Researcher: The target is a type II toxin-antitoxin system RelE/ParE family toxin from Planctomycetales.

Target sequence: MTYSVVVTQRAKDDLRHYYAVAAKHAPETATRWLDRFEDALQTLSANPTRCPLAPENDLVVQPIYQLFFGKRAGRYRALFTIDGNQVLVLHIRRGAMDKAAEADLFG

Starting nanobody, numbered sequentially: EVQLVESGGGLVQAGGSLRLSCAASGSSSSLDFVRWYRQAPGKQRELVASIIDDDNTFYVDSVKGRFTISRDNAENTLYLQMNSLKPEDTAVYYCWDIPENLSTPLYWGQGTQVTVSS

Folding the sequences together gives this model.
Amino acid sequence: MTYSVVVTQRAKDDLRHYYAVAAKHAPETATRWLDRFEDALQTLSANPTRCPLAPENDLVVQPIYQLFFGKRAGRYRALFTIDGNQVLVLHIRRGAMDKAAEADLFG
Amino acid sequence: EVQLVESGGGLVQAGGSLRLSCAASGSSSSLDFVRWYRQAPGKQRELVASIIDDDNTFYVDSVKGRFTISRDNAENTLYLQMNSLKPEDTAVYYCWDIPENLSTPLYWGQGTQVTVSS
Repeated sequence: MTYSVVVTQRAKDDLRHYYAVAAKHAPETATRWLDRFEDALQTLSANPTRCPLAPENDLVVQPIYQLFFGKRAGRYRALFTIDGNQVLVLHIRRGAMDKAAEADLFG
Repeated sequence: EVQLVESGGGLVQAGGSLRLSCAASGSSSSLDFVRWYRQAPGKQRELVASIIDDDNTFYVDSVKGRFTISRDNAENTLYLQMNSLKPEDTAVYYCWDIPENLSTPLYWGQGTQVTVSS
């Protein structure tokens, strides 16, 4: 089964923020990072439930999953939910430093 | 889905200038996060420059000082001004914004050919 992967405006804003911070120091490296992250998000079109549930899942009733990207200490996680044939990418967060609040997930 | 259309390429002698356009077609879309890439024959696609919002522009070292991104908000169009062109700038140039739907295959446009002769 193939899912439509929808990147919400909030998730785009998150990617833009992290790219801008990295690009000040190393634009080529930041762009390679972003290209690879977009590719990783694209993989959610197939078998998205392979990804583990996110800690934020205990805040809401609908399943929230996370896709990890990057190296251990500096890795990012894309928070997403599945709605019918769609994967909705809700938020991009850095590691486990901050757990998102319910309002942040669906804002 | 918004489609980005590149234009303005052509043949120019070394030292010359060209201005490329990146325009969004269809309904309204902000060009808030656009990257210009180029691909020479037999090479991988590489970053040239990027713009985030109005104020944050980034350039790779090989084009810095020669290429400039500008925006026309009234036309919903970005420009890449290319000055002091060199033969190594010869490539197909693409603009890219992350699409809302990533399901795939990605829809790089046709690009616009820039050819710089010596």

Modeller: Every structure and outcome here is a computed prediction, not a laboratory measurement.

Researcher: If we swap the binder's serine 50 to proline, tryptophan 96 to asparagine, isoleucine 98 to glutamate and leucine 106 to tyrosine, should it improve?

Modeller: No, expect a decline, with no reliable pose. The original residues meet the target's Tyr19, Glu38, Lys12 and Gln42. Glutamate near its Glu38 may be repelled, but no swap is isolated.

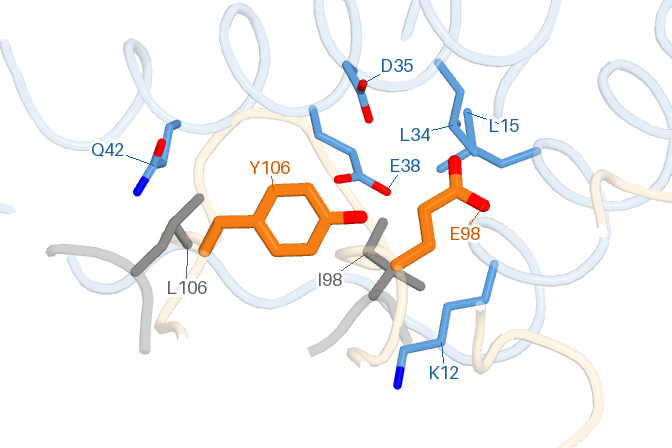
Isoleucine 98 to glutamate and leucine 106 to tyrosine near target Lys12, Glu38 and Gln42, with old side chains gray, new ones orange and target residues blue. These views use one predicted model apiece and draw its polar contacts as dashes; only those that persist from model to model count as bonds in the text.

Researcher: Characterise the effect of serine 103 to lysine.

Modeller: Unfavourable: predicted binding suffers. Either residue only grazes the target. Contacts shift elsewhere, and despite some gains the binder's Asp53 loses its salt bridge to target Arg16, which may explain the decline.

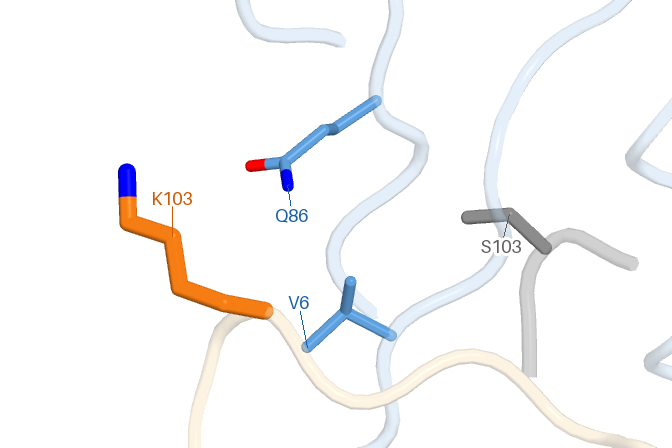
Serine 103 to lysine near target Val6 and Gln86.

Researcher: What do phenylalanine 33 to tyrosine, aspartate 53 to glutamate, glutamate 100 to isoleucine and leucine 102 to glutamine do to the interaction?

Modeller: They loosen it greatly in the prediction, leaving the pose uncertain. The incumbent's Phe33 and Asp53 engage target Arg16, while its Glu100 and Leu102 pair backbones with a target strand. Polar glutamine may suit Leu102's greasy neighbours poorly, though any swap could contribute.

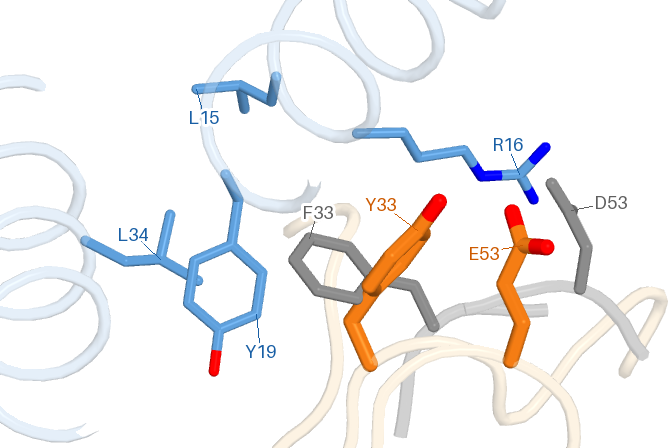
Phenylalanine 33 to tyrosine and aspartate 53 to glutamate near target Arg16, Tyr19 and Leu34.

Researcher: Up, down or flat: isoleucine 52 to methionine, asparagine 101 to threonine, leucine 102 to aspartate and leucine 106 to tyrosine?

Modeller: Far down, by prediction, without a dependable pose. The binder's Leu102 lies against target Val5, Val7 and Leu41, where burying a charge should be costly. The accompanying swaps leave that an inference.

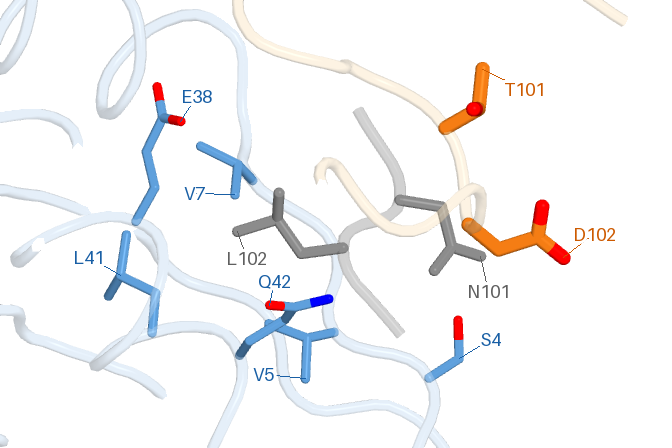
Leucine 102 to aspartate and asparagine 101 to threonine near target Ser4, Val5, Val7 and Leu41.

Researcher: Does isoleucine 52 to phenylalanine outperform the incumbent?

Modeller: No, it is predicted to underperform, and its placement is unclear. This CDR2 isoleucine rests on the target helix at Arg16, Tyr19 and Ala20, perhaps too closely to admit a ring.

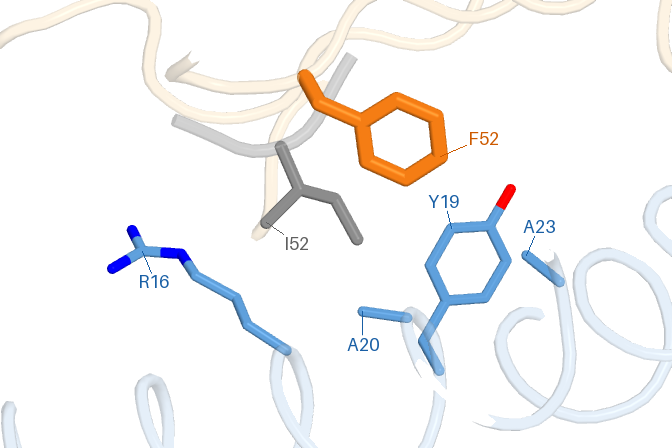
Isoleucine 52 to phenylalanine near target Arg16, Tyr19 and Ala20.

Researcher: Should isoleucine 52 to valine count as a gain in binding?

Modeller: Yes, a predicted gain, and this candidate becomes the incumbent. Valine keeps target Arg16 and Tyr19 but drops Ala20, while the binder's Ile98 gains a backbone hydrogen bond to target Lys12. A smaller nonpolar group may let the surfaces settle together.

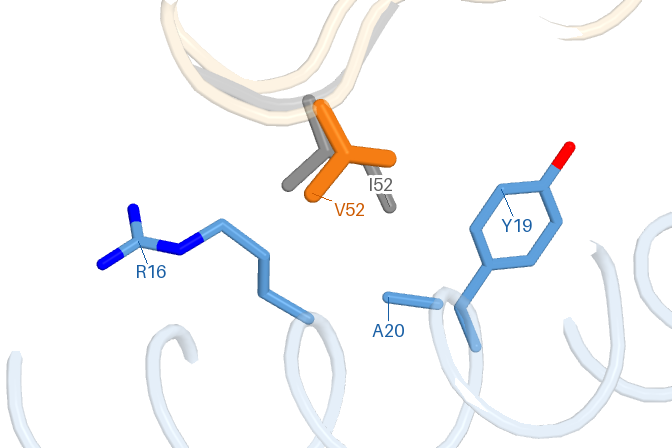
Isoleucine 52 to valine near target Arg16, Tyr19 and Ala20.

Researcher: If we introduce serine 50 to arginine, should we expect improvement?

Modeller: No, expect a steep decline and no settled pose. The serine nestles against target Tyr19 and hydrogen-bonds to it. Arginine is probably too long for that space.

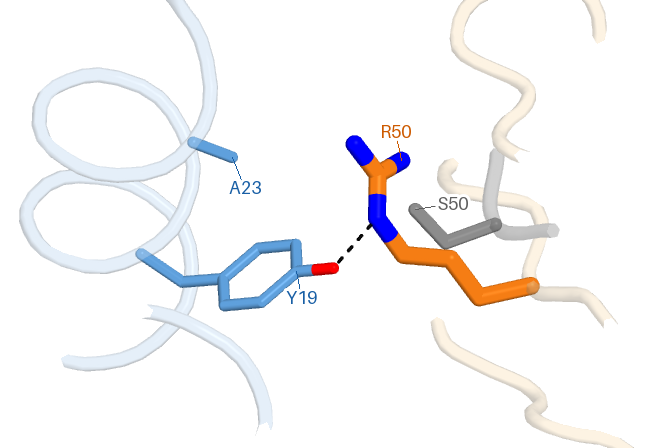
Serine 50 to arginine near target Tyr19 and Ala23.

Researcher: How would you characterise arginine 35 to asparagine?

Modeller: Very unfavourable in the prediction, with no trustworthy pose. The arginine lies against target Leu34 and forms salt bridges with its Asp35 and Glu38. Asparagine presumably lacks the reach and charge this acidic patch needs.

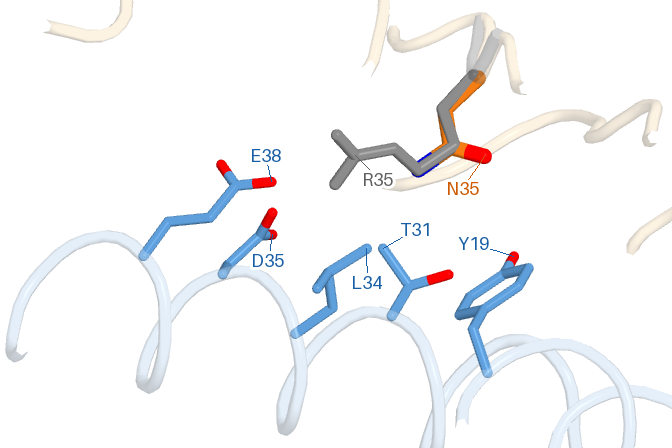
Arginine 35 to asparagine near target Leu34, Asp35 and Glu38.

Researcher: Say what valine 52 to aspartate does to the interaction.

Modeller: It loosens the modelled interaction sharply, and the pose becomes doubtful. Valine packs against target Arg16 and Tyr19. Despite that nearby positive charge, shielding a carboxylate from water probably costs too much.

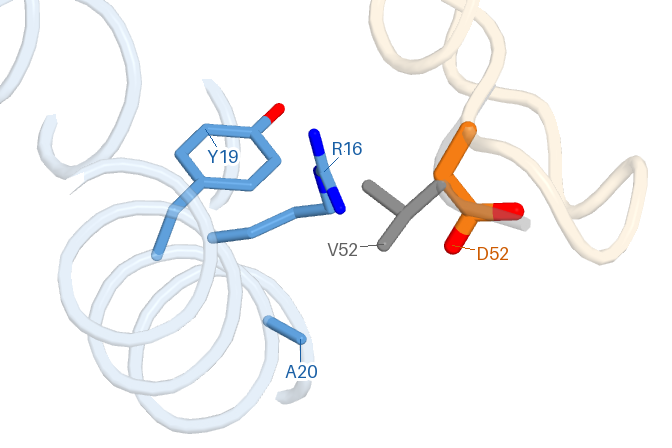
Valine 52 to aspartate near target Arg16, Tyr19 and Ala20.

Researcher: Up, down or flat after isoleucine 98 to serine, asparagine 101 to leucine, leucine 102 to isoleucine and threonine 104 to phenylalanine?

Modeller: Predicted binding goes far down. The binder's Ser98 hydrogen-bonds to target Glu38, but its residues 100 to 102 lose their hydrogen bonds to target Val7, Ser4 and Val5. CDR3 seems to peel off the strand, though no single swap can be blamed.

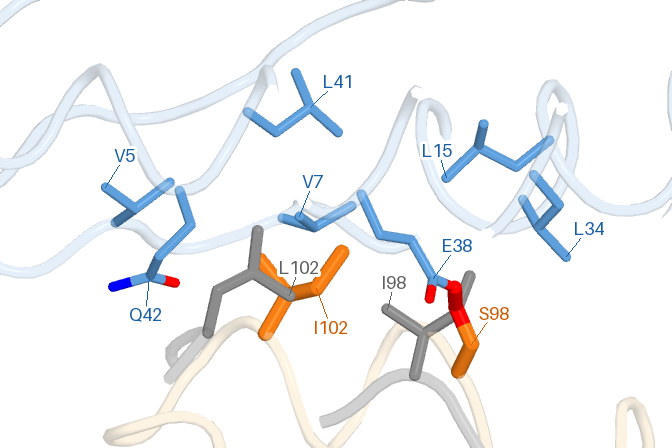
Leucine 102 to isoleucine and isoleucine 98 to serine near target Val5, Val7 and Glu38.

Researcher: Does serine 50 to methionine, with isoleucine 98 to tryptophan, asparagine 101 to leucine and proline 105 to serine, beat the incumbent?

Modeller: No, it is predicted to fall far short, with no convincing pose. The incumbent's Ser50 and Asn101 hydrogen-bond to target Tyr19 and Ser4, which these replacements would struggle to do. Tryptophan may also crowd target Lys12 and Glu38.

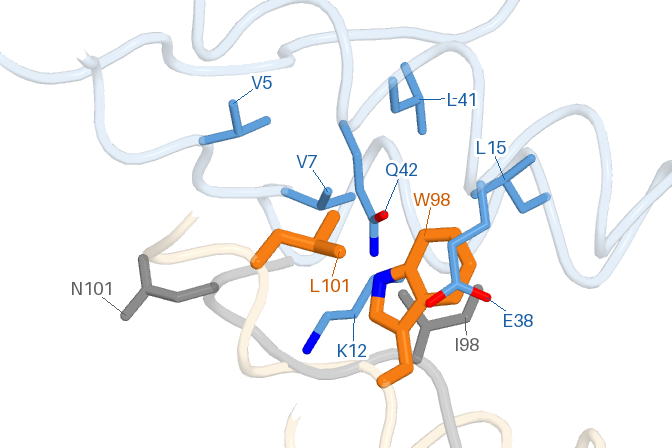
Isoleucine 98 to tryptophan and asparagine 101 to leucine near target Val5, Lys12 and Glu38.

Researcher: Is phenylalanine 33 to tryptophan a gain-of-binding swap?

Modeller: No, a predicted loss. Tryptophan keeps target Arg16, Tyr19 and Leu34 and also reaches its Lys12 and Leu15. The broader contact doesn't explain the decline.

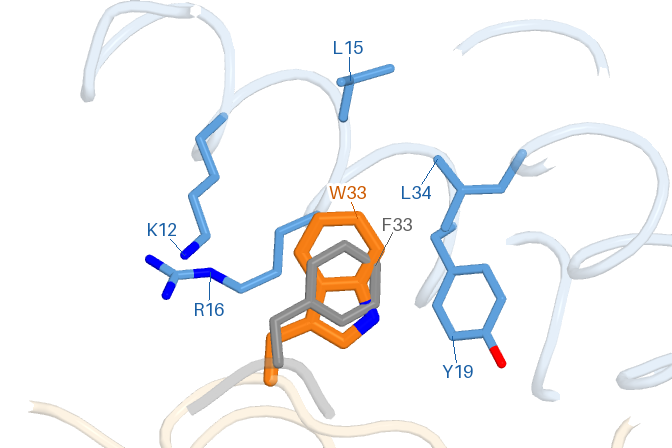
Phenylalanine 33 to tryptophan near target Lys12, Leu15, Arg16, Tyr19 and Leu34.

Researcher: Should serine 50 to asparagine, phenylalanine 58 to threonine, asparagine 101 to glycine and serine 103 to alanine improve the binder?

Modeller: No, expect a large decline and an unresolved pose. The binder's Phe58 covers target Ala23 and Lys24, a surface threonine probably cannot span. Hydrogen bonds to target Tyr19 and Ser4 are also at risk, so the cause is uncertain.

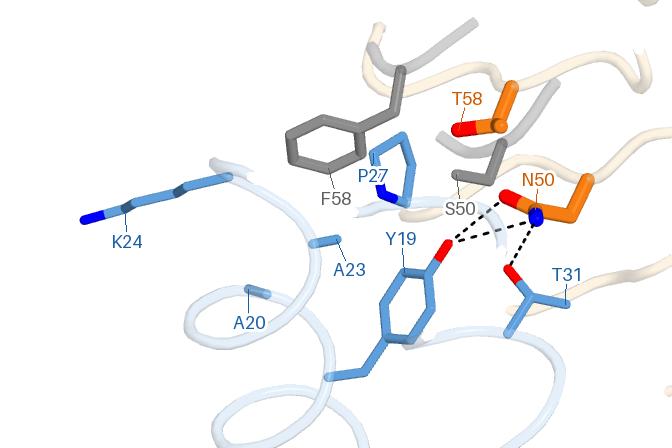
Phenylalanine 58 to threonine and serine 50 to asparagine near target Tyr19, Ala23 and Lys24.

Researcher: Characterise isoleucine 98 to valine.

Modeller: Unfavourable: modelled binding suffers. Valine still touches target Glu38 but loses both the packing and the backbone hydrogen bond with its Lys12. Despite gains elsewhere, it seems too short here.

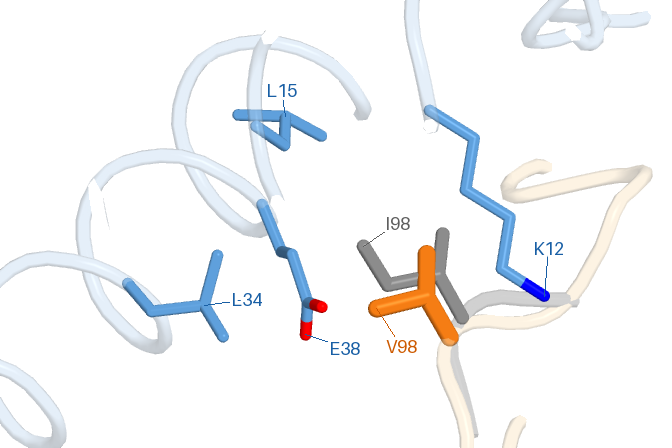
Isoleucine 98 to valine near target Lys12 and Glu38.

Researcher: What do aspartate 32 to glutamine, phenylalanine 33 to leucine, isoleucine 98 to leucine and glutamate 100 to aspartate do?

Modeller: They tighten the predicted interaction, and all carry forward in the new incumbent. The binder's Gln32 gives up a salt bridge to target Arg16 but still touches it, and its Leu33 keeps phenylalanine's partners. Its Leu98 now packs against target Val7 in place of Lys12, while its Asp100 adds a salt bridge to that lysine. Credit cannot be divided among them.

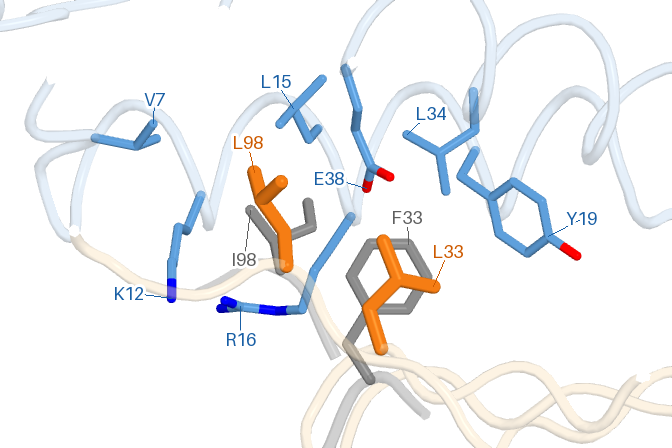
Isoleucine 98 to leucine and phenylalanine 33 to leucine near target Val7, Tyr19, Leu34 and Glu38.

Researcher: Up, down or flat: leucine 33 to glutamate, valine 52 to aspartate, tryptophan 96 to lysine and threonine 104 to asparagine?

Modeller: Far down, as computed. The binder's Lys96 forms salt bridges with target Asp35 and Glu38, but its Glu33 and Asp52 largely abandon the packing around target Arg16 and Tyr19. The new charge pairs apparently cannot compensate.

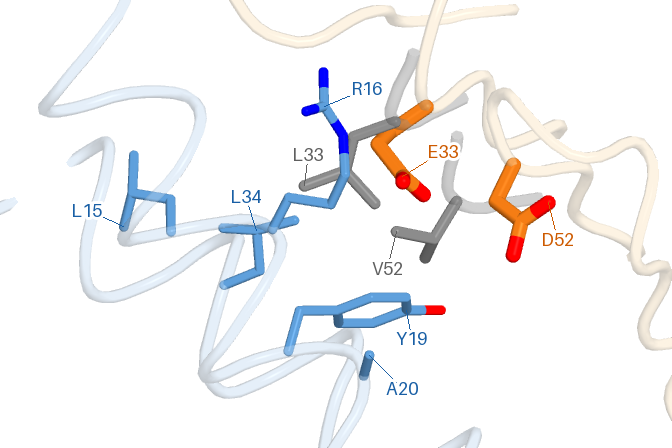
Leucine 33 to glutamate and valine 52 to aspartate near target Arg16, Tyr19 and Leu34.

Researcher: Does asparagine 101 to histidine outperform the incumbent?

Modeller: No, they are predicted to perform alike, so asparagine stays. Histidine trades the hydrogen bond to target Ser4 for packing against its Val6, seemingly an even exchange.

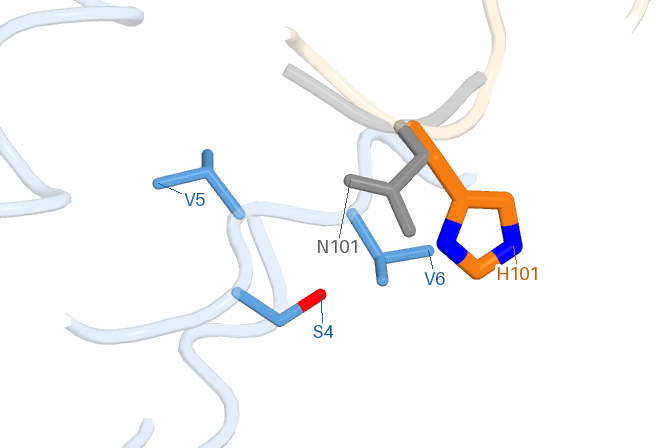
Asparagine 101 to histidine near target Ser4, Val5 and Val6.

Researcher: Do arginine 35 to asparagine, aspartate 53 to glutamate, aspartate 100 to arginine and asparagine 101 to arginine gain binding?

Modeller: No, the predicted loss is large and the pose unreliable. The swap at 35 is already damaging alone, and arginine at 100 could turn attraction to target Lys12 into repulsion.

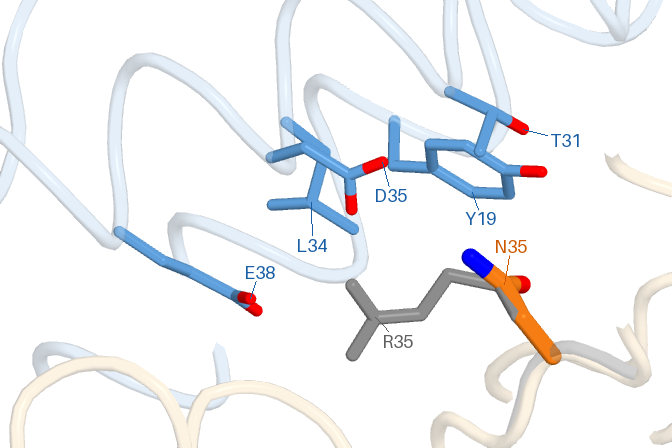
Arginine 35 to asparagine near target Thr31, Leu34, Asp35 and Glu38.

Researcher: If we introduce threonine 104 to tyrosine, should the binder improve?

Modeller: No, expect no meaningful change, so threonine stays. It only brushes target Gln42, and tyrosine finds no lasting partner, suggesting this side chain contributes little.

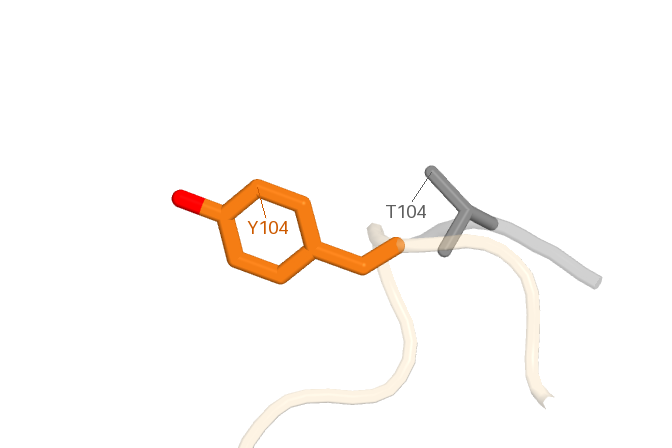
Threonine 104 to tyrosine, with no target residue close enough to be drawn.

Researcher: Which design is best overall?

Modeller: The incumbent carrying Gln32, Leu33, Val52, Leu98 and Asp100. It is predicted to bind far better than the start, with moderate confidence in the interface.

Final sequence: EVQLVESGGGLVQAGGSLRLSCAASGSSSSLQLVRWYRQAPGKQRELVASIVDDDNTFYVDSVKGRFTISRDNAENTLYLQMNSLKPEDTAVYYCWDLPDNLSTPLYWGQGTQVTVSS

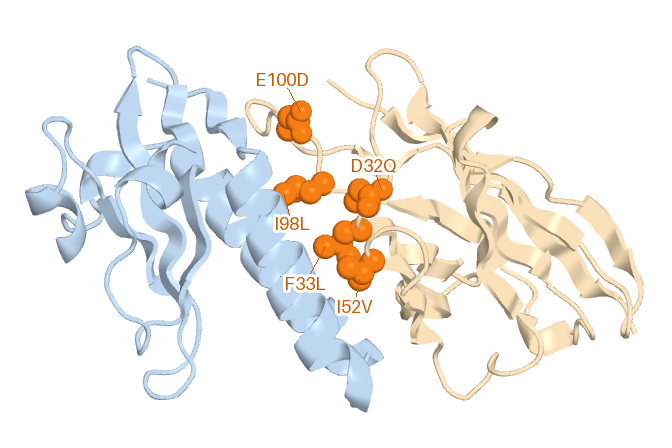
The whole final complex, with the target pale blue, the binder pale orange and side chains that differ from the start as orange spheres.

Researcher: What does this target want from a binder?

Modeller: Around the target's Arg16 and Tyr19, the predictions favour compact side chains: serine at binder position 50, valine at 52 and, on less direct evidence, leucine at 33. The binder's Phe58 covers the neighbouring stretch of helix.

They also favour complementary charges, with the binder's Arg35 facing target Asp35 and Glu38, its Asp53 facing target Arg16, and its Asp100 facing target Lys12. In CDR3, they favour a nonpolar residue longer than valine at 98, backbone pairing with the target strand at 100 and 102, and leucine at 102 against the hydrophobic patch. Histidine at 101 and tyrosine at 104 are tolerated.

The predictions argue against arginine at 50, a ring or an acid at 52, tryptophan at 33, lysine at 103, losing the binder's Arg35, and pulling CDR3 off the strand.